Engineer: The target is a structural protein from Fremauxvirus, possibly a single domain of it, and the binder is a nanobody, each numbered sequentially along its chain.

Target sequence: MAEDTTKILDEVKSGIGFSSTISENDVSFDGDLIPIIDGCLGELYQKGVGTPYPNRLMKNKRLTWDTFFGSDETHDRSDAILYVITKTKILFDPPLPATMNAMIEASREALWRAGVEFDIL

Starting nanobody: EVQLVESGGGLVQPGGSLRLSCAASGRTSSIVLMGWFRQAPGKGRELVASIAVISGSTYYPDSVEGRFTISRDNAKRMVYLQMNSLRAEDTAVYYCAAMDLSSDFDLKVYWGQGTQVTVSS

Backbone model:
């Protein structure tokens, strides 16, 4: 079976602005990022998206999106992933106030759309 | 819920230095950004420095860059503003601010009472 190379932690680091010179070798923020990301994954699960504990970064730092979402390839994951990235960015390295409200609304919209996407009923 | 107390203001000659301090107390666990604003008479509040609590990223507007430095101590309940090469136009009331962002994106800004900085020959 081919290795799943899409790790949640790596994609979130890239999405929140870690550059190739920082993100791939810089683990100094992992202790801060993992609880934030796991909170987002828990919120997704509360909306019917993804899988429950123990599929969390606290238990497996190398957790992939495929493992979090399970074997379900029938739903579009993009809004769920957007939620995790945007909320992590807001909490980790918040934008200036002029941008803050727009990013909060984009993150709220992404969570709502993810819940709708994964709710067959 | 969050109380902010500034100190360190005063009268100083042009070219002089001051260090402002801000002590944060109360429920500080969801503070994501701390900073300093200033307000000269008849003007709006102007951001002069900010520091992201987790990432440590700092921001300064052009008017103070190179002269002002924001920092946090290791206890993460004190924020400082080192102001060097002070000019008459730096005269203002300086406010400490903390941005509290809850997990459900309830944004609240807490302000201190302000400390006067006067730069006069």
């Amino acid at each position: 079976m081919a290795e799943d190379t899409t790790k949640i932690l790596d994609e979130v680091k890239s999405g929140i602005g870690f550059s190739s010179t920082i993100s791939e070798n810089d683990v100094s923020f992992d202790g801060d990022l993992i609880p934030i990301i796991d909170g987002c994954l828990g919120e997704l699960y509360q909306k019917g998206v993804g899988t429950p504990y123990p599929n969390r970064l606290m238990k497996n730092k190398r957790l992939t999106w495929d493992t979090f979402f399970g074997s379900d390839e029938t739903h579009d994951r993009s809004d769920a992933i957007l939620y995790v990235i945007t909320k992590t960015k807001i909490l980790f390295d918040p934008p200036l106030p002029a941008t803050m409200n727009a990013m909060i609304e984009a993150s709220r919209e992404a969570l709502w759309r993810a819940g709708v996407e994964f709710d067959i009923l | 819920e969050v109380q902010l107390v500034e100190s360190g203001g005063g009268l100083v000659q042009p070219g002089g230095s001051l260090r402002l301090s801000c002590a944060a107390s109360g429920r500080t666990s969801s503070i994501v950004l701390m900073g300093w604003f200033r307000q000269a008479p008849g003007k709006g509040r102007e951001l002069v420095a900010s520091i992201a609590v987790i990432s440590g990223s700092t921001y300064y507007p052009d008017s103070v860059e190179g002269r002002f430095t924001i920092s946090r101590d290791n206890a993460k309940r004190m924020v400082y503003l080192q102001m060097n090469s002070l000019r008459a136009e730096d005269t203002a009331v300086y406010y400490c601010a903390a941005m509290d962002l809850s997990s459900d994106f309830d944004l609240k800004v807490y302000w201190g009472q302000g400390t006067q900085v006067t730069v006069s020959s």

Analyst: All the structures and binding outcomes here are computed predictions, not measurements.

Engineer: What does S55Y do in the binder's CDR2?

Analyst: S55 lies against target F92 and D93, hydrogen bonding to D93 and, backbone to backbone, to F92. Tyrosine is expected to leave affinity about the same, so the starting design remains the baseline. The bond to D93 goes, but the backbone bond survives, and new packing on target F29 may compensate.

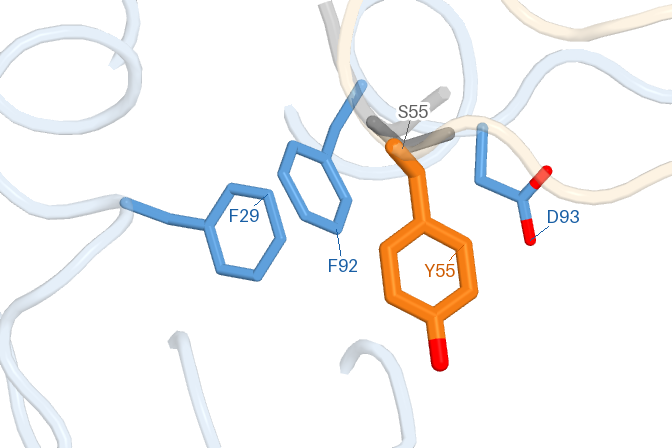
S55Y beside target F29, F92 and D93, with the old side chain gray, the new one orange and target residues blue. Dashes in these pictures mark polar contacts in a single prediction; the text counts only contacts that most of the models share.

Engineer: And I54P, next door?

Analyst: I54 rests on target D32 and F92. This substitution is expected to reduce affinity and is dropped. Proline keeps only the F92 contact, and its short, rigid ring probably costs both reach and loop flexibility.

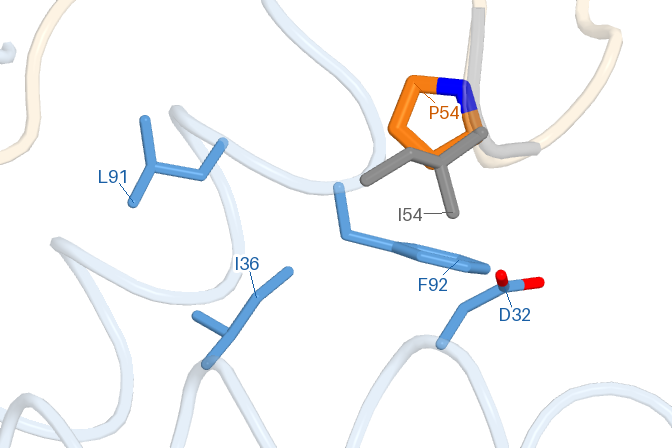
I54P with target D32, I36, L91 and F92.

Engineer: How does S55V fare?

Analyst: It replaces the serine that hydrogen bonds to target F92 and D93. Expected affinity falls, so serine stays. Valine still touches both residues but bonds to neither. Since tyrosine keeps the backbone bond and is tolerated, that bond may be the more important one.

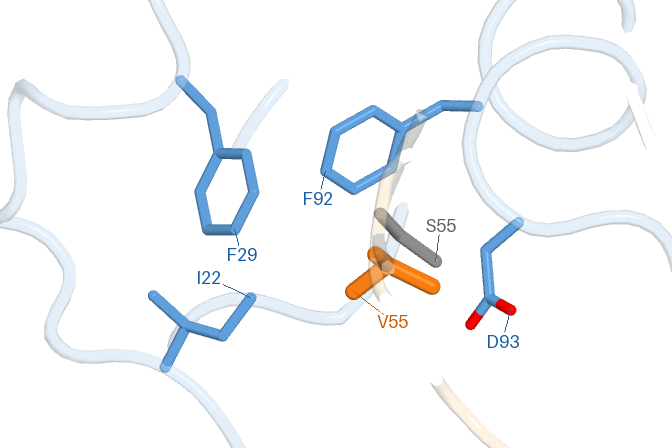
S55V with target I22, F29, F92 and D93.

Engineer: What about V32A in CDR1?

Analyst: The binder's V32 nestles against target L91 and P94. Alanine is expected to reduce affinity sharply and is not kept. The modelled complex has no reliable arrangement, so its contacts can't be read, but a lone methyl group may be too small to fill this hydrophobic spot.

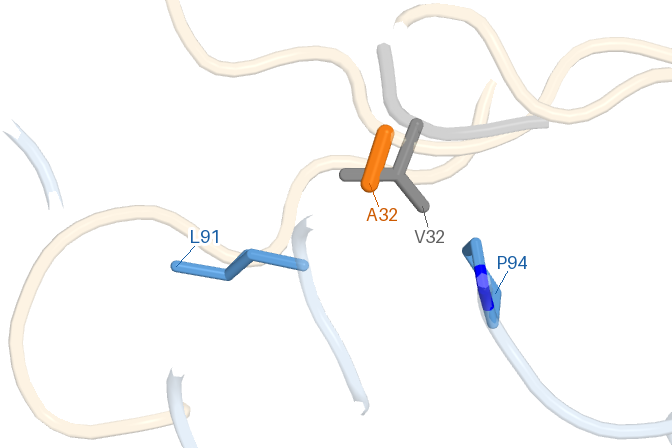
V32A with target L91 and P94.

Engineer: What happens with I54L?

Analyst: Isoleucine there contacts target D32 and F92. Leucine is expected to enhance affinity, and this variant becomes the baseline. It touches the same residues, so the contacts don't explain the gain. Moving the branch farther from the backbone may simply give a more comfortable fit.

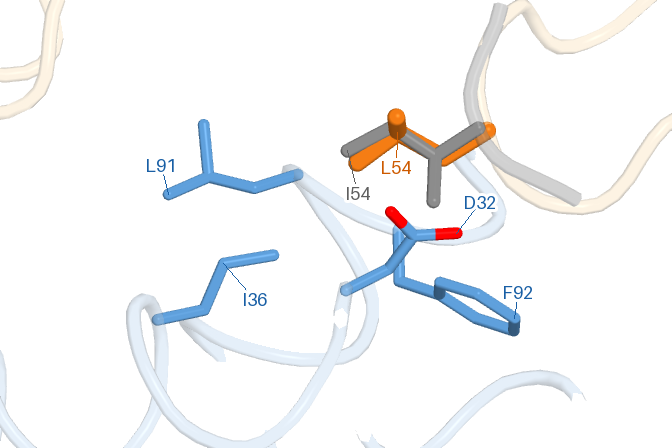
I54L with target D32, I36, L91 and F92.

Engineer: What does S57Y do in CDR2?

Analyst: S57 hydrogen bonds to D93, in a target loop. A large drop in affinity is expected, and the baseline stands. Tyrosine only grazes D93, probably because its ring carries the hydroxyl too far out to replace the serine's.

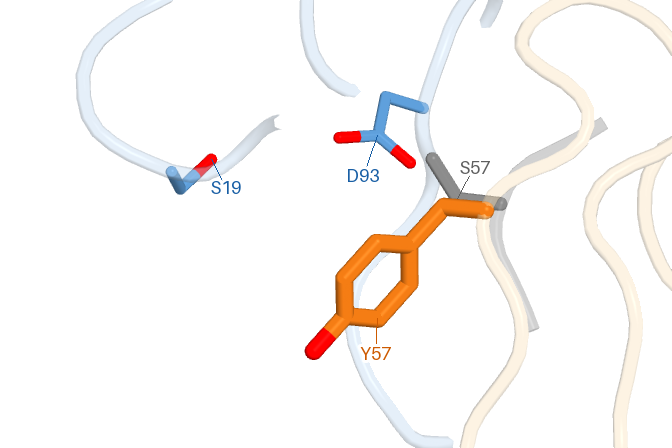
S57Y with target S19 and D93.

Engineer: Over in CDR3, what about F105I?

Analyst: F105 lies across the target's helical residues K87, I90, I104, S107 and R108, and its backbone hydrogen bonds to R108. Little change in affinity is expected, so phenylalanine stays. Isoleucine loses I90 and S107 but keeps the rest, while binder D106 gains a salt bridge to R108 that may offset the lost packing.

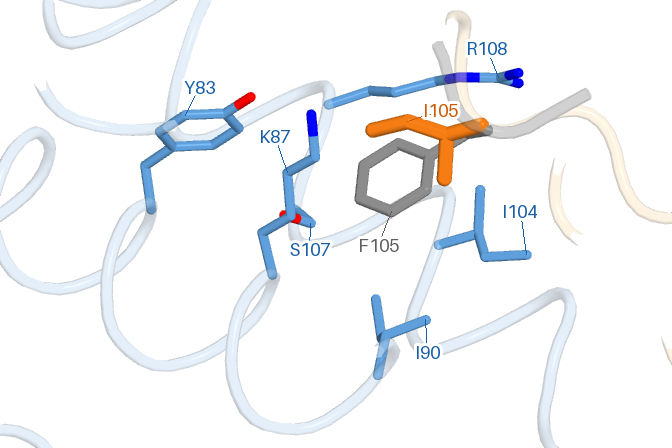
F105I with target Y83, K87, I90, I104, S107 and R108.

Engineer: And S57A?

Analyst: This again replaces the serine bonded to target D93. It is expected to reduce affinity and is set aside. Alanine hardly reaches D93, and binder L101 also loses contact with target I104. With both a larger and a smaller residue faring worse, the serine's hydrogen bond is likely what matters.

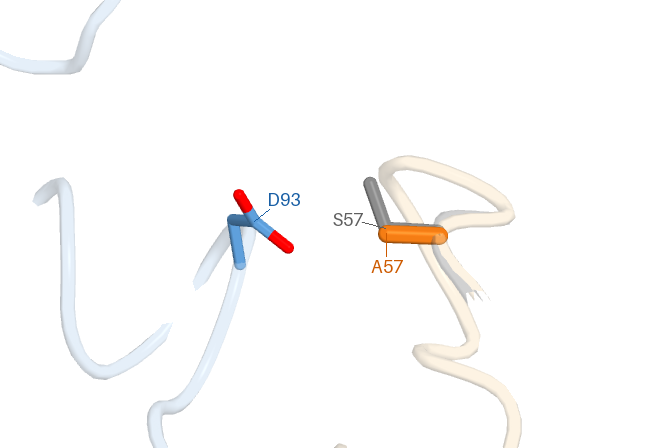
S57A with target D93.

Engineer: How does V32I compare?

Analyst: The valine sits against target L91 and P94. Expected affinity is essentially unchanged, and valine is retained. Isoleucine meets the same residues, suggesting that a branched hydrophobic side chain suffices and the extra carbon adds little.

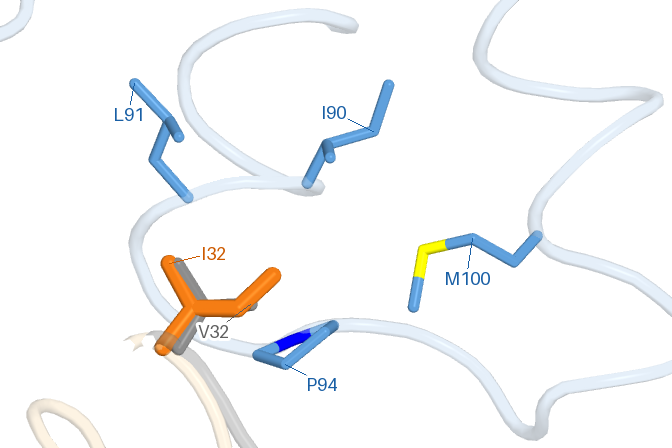
V32I with target I90, L91, P94 and M100.

Engineer: What about L101F in CDR3?

Analyst: In the baseline, L101 touches target L91 and I104. The substitution is expected to enhance affinity, so it joins I54L in a new baseline. Phenylalanine keeps both contacts and adds I90, probably covering this hydrophobic helical surface more fully.

Other contacts shift too. Binder F105 trades target K87 and I90 for Y83 and L111, framework L47 meets target P97, and binder S103 loses its backbone bond to K87. The benefit may therefore come partly from this rearrangement.

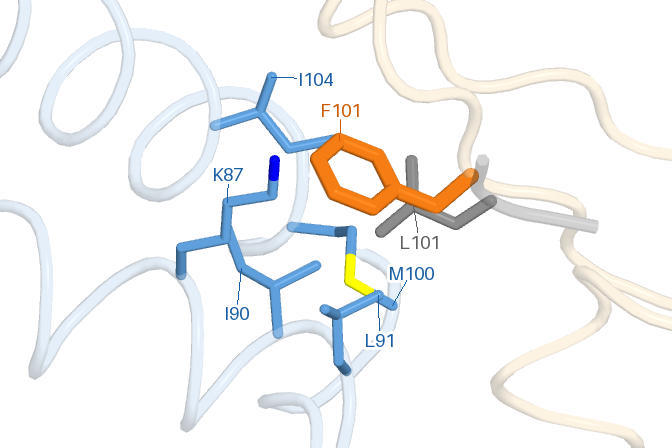
L101F with target K87, I90, L91, M100 and I104.

Engineer: What does L54F do?

Analyst: L54 now packs against just F92 on the target. Phenylalanine is expected to reduce affinity greatly, so leucine stays. The ring reaches target D32 and I36 as well as F92, and binder F105 regains K87. However, binder M99 loses target P97, and binder L107 loses target M100. The extra bulk may shift the nanobody at CDR3's expense.

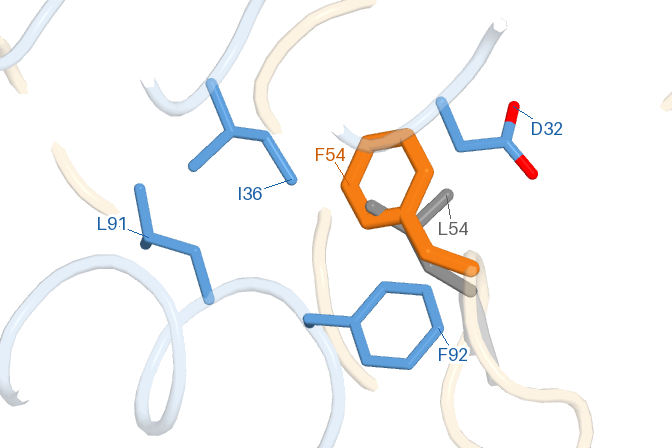
L54F with target D32, I36, L91 and F92.

Engineer: And M99F, in CDR3?

Analyst: M99 rests on target P97 and M100. Here expected affinity rises, and the baseline now carries I54L, L101F and M99F. Phenylalanine has the same partners, while binder F101 gains contact with target K87. A flat, rigid ring plausibly fits against proline and methionine better than a flexible chain does.

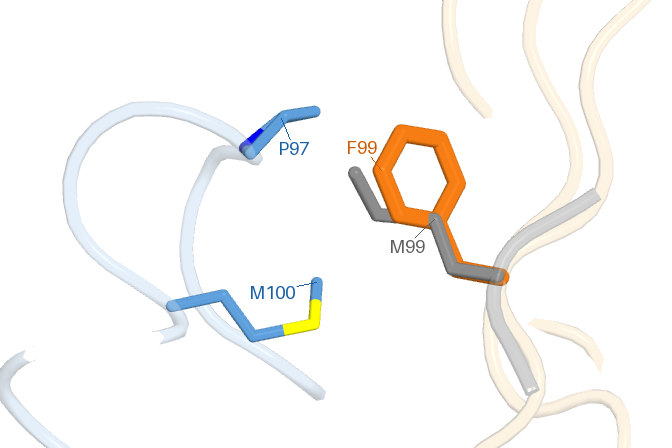
M99F with target P97 and M100.

Engineer: What happens with F99E?

Analyst: It replaces the ring lying on target P97 and M100. The variant is expected to reduce affinity and goes no further. Glutamate only skims those residues, binder L33 loses target M100, and binder F101 loses target K87. A charged group is probably a poor match for this nonpolar patch.

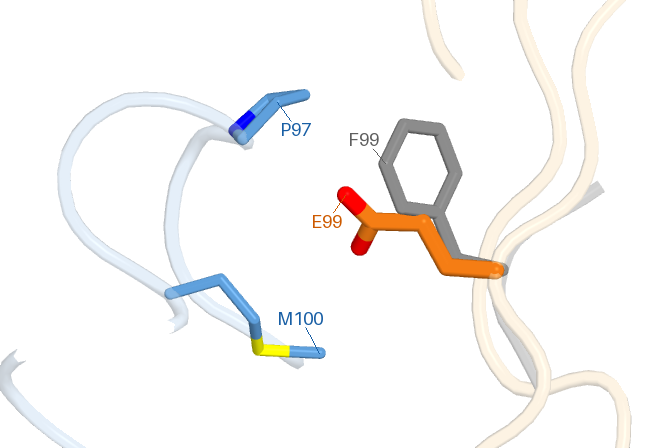
F99E with target P97 and M100.

Engineer: How about S103D in CDR3?

Analyst: S103 now makes only glancing contact with target E43 and K87. Affinity is expected to hold roughly steady, so serine remains. Aspartate forms a salt bridge with K87, but the cost of shedding water, or repulsion from E43, may cancel the benefit.

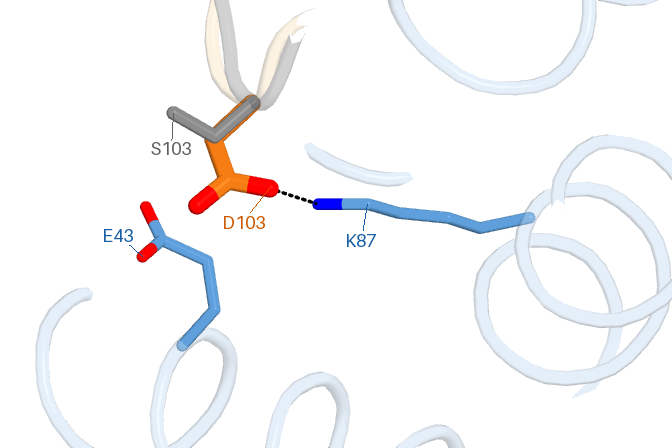
S103D with target E43 and K87.

Engineer: What does L33N do in CDR1?

Analyst: L33 spans target P94, P97 and M100. Lower affinity is expected with asparagine, and the baseline is unchanged. Only the P94 contact remains, and framework F37 also loses target P97. A polar amide seems unable to sustain this hydrophobic cluster.

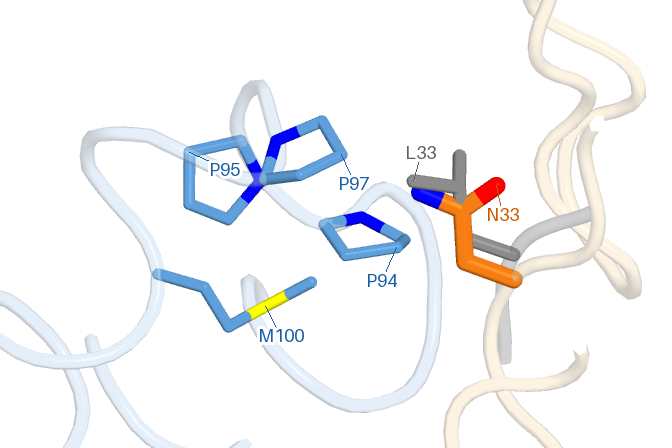
L33N with target P94, P95, P97 and M100.

Engineer: And F99L?

Analyst: F99 covers target P97 and M100. Leucine is expected to reduce affinity steeply, so phenylalanine stays. Leucine just brushes M100, binder L33 loses both P97 and M100, and framework F37 loses P97. Hydrophobicity alone seems insufficient: leucine may lack the reach of methionine or phenylalanine, though it is unclear why it fares worse than glutamate.

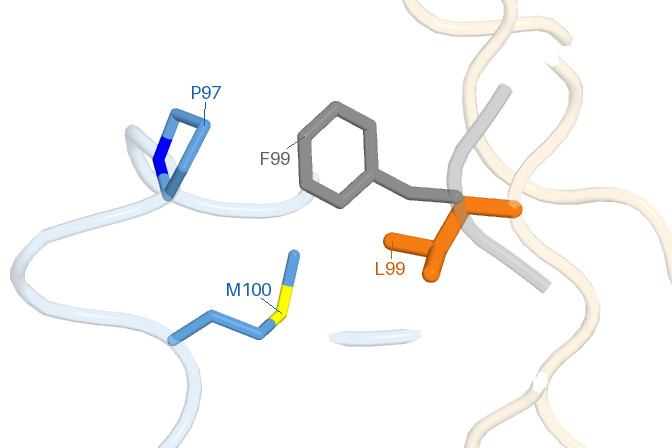
F99L with target P97 and M100.

Engineer: Which design comes out best overall?

Analyst: The one carrying I54L, M99F and L101F. It is expected to enhance affinity greatly over the start, and its interface is modelled with confidence.

Final nanobody: EVQLVESGGGLVQPGGSLRLSCAASGRTSSIVLMGWFRQAPGKGRELVASIAVLSGSTYYPDSVEGRFTISRDNAKRMVYLQMNSLRAEDTAVYYCAAFDFSSDFDLKVYWGQGTQVTVSS

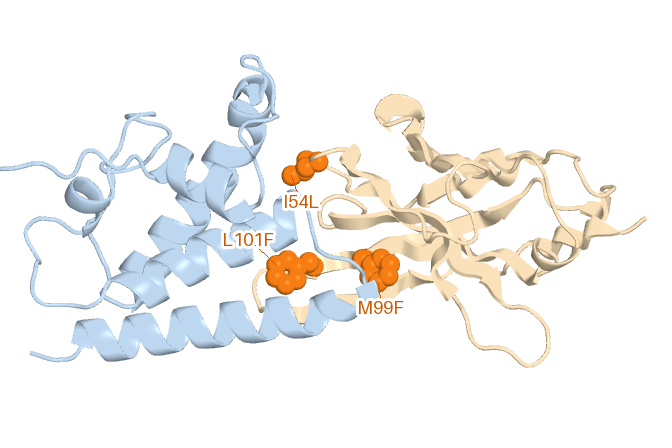
The final complex, with the target pale blue, the binder pale orange and side chains that differ from the start as orange spheres.

Engineer: So what does this target want from a binder?

Analyst: The predictions favor well-fitted hydrophobic packing, with hydrogen bonds around target D93. In CDR3, they favor phenylalanine at 99 against target P97 and M100, and at 101 against K87, I90, L91 and I104. Binder position 105 accepts phenylalanine or isoleucine, each bonding through its backbone to target R108. In CDR1, valine or isoleucine at 32 suits target L91 and P94, while leucine at 33 covers P94, P97 and M100.

In CDR2, they favor leucine at 54 against target F92, a residue at 55 that preserves the backbone bond to F92, and serine at 57 to bond with D93.

They disfavor shrinking binder position 32, placing proline or phenylalanine at 54, valine at 55, or alanine or tyrosine at 57. Asparagine at 33 and glutamate or leucine at 99 are also best avoided. Extra contacts alone are a poor guide: a salt bridge from 103 brings no clear predicted gain, and a larger residue at 54 touches more of the target while contacts elsewhere are lost.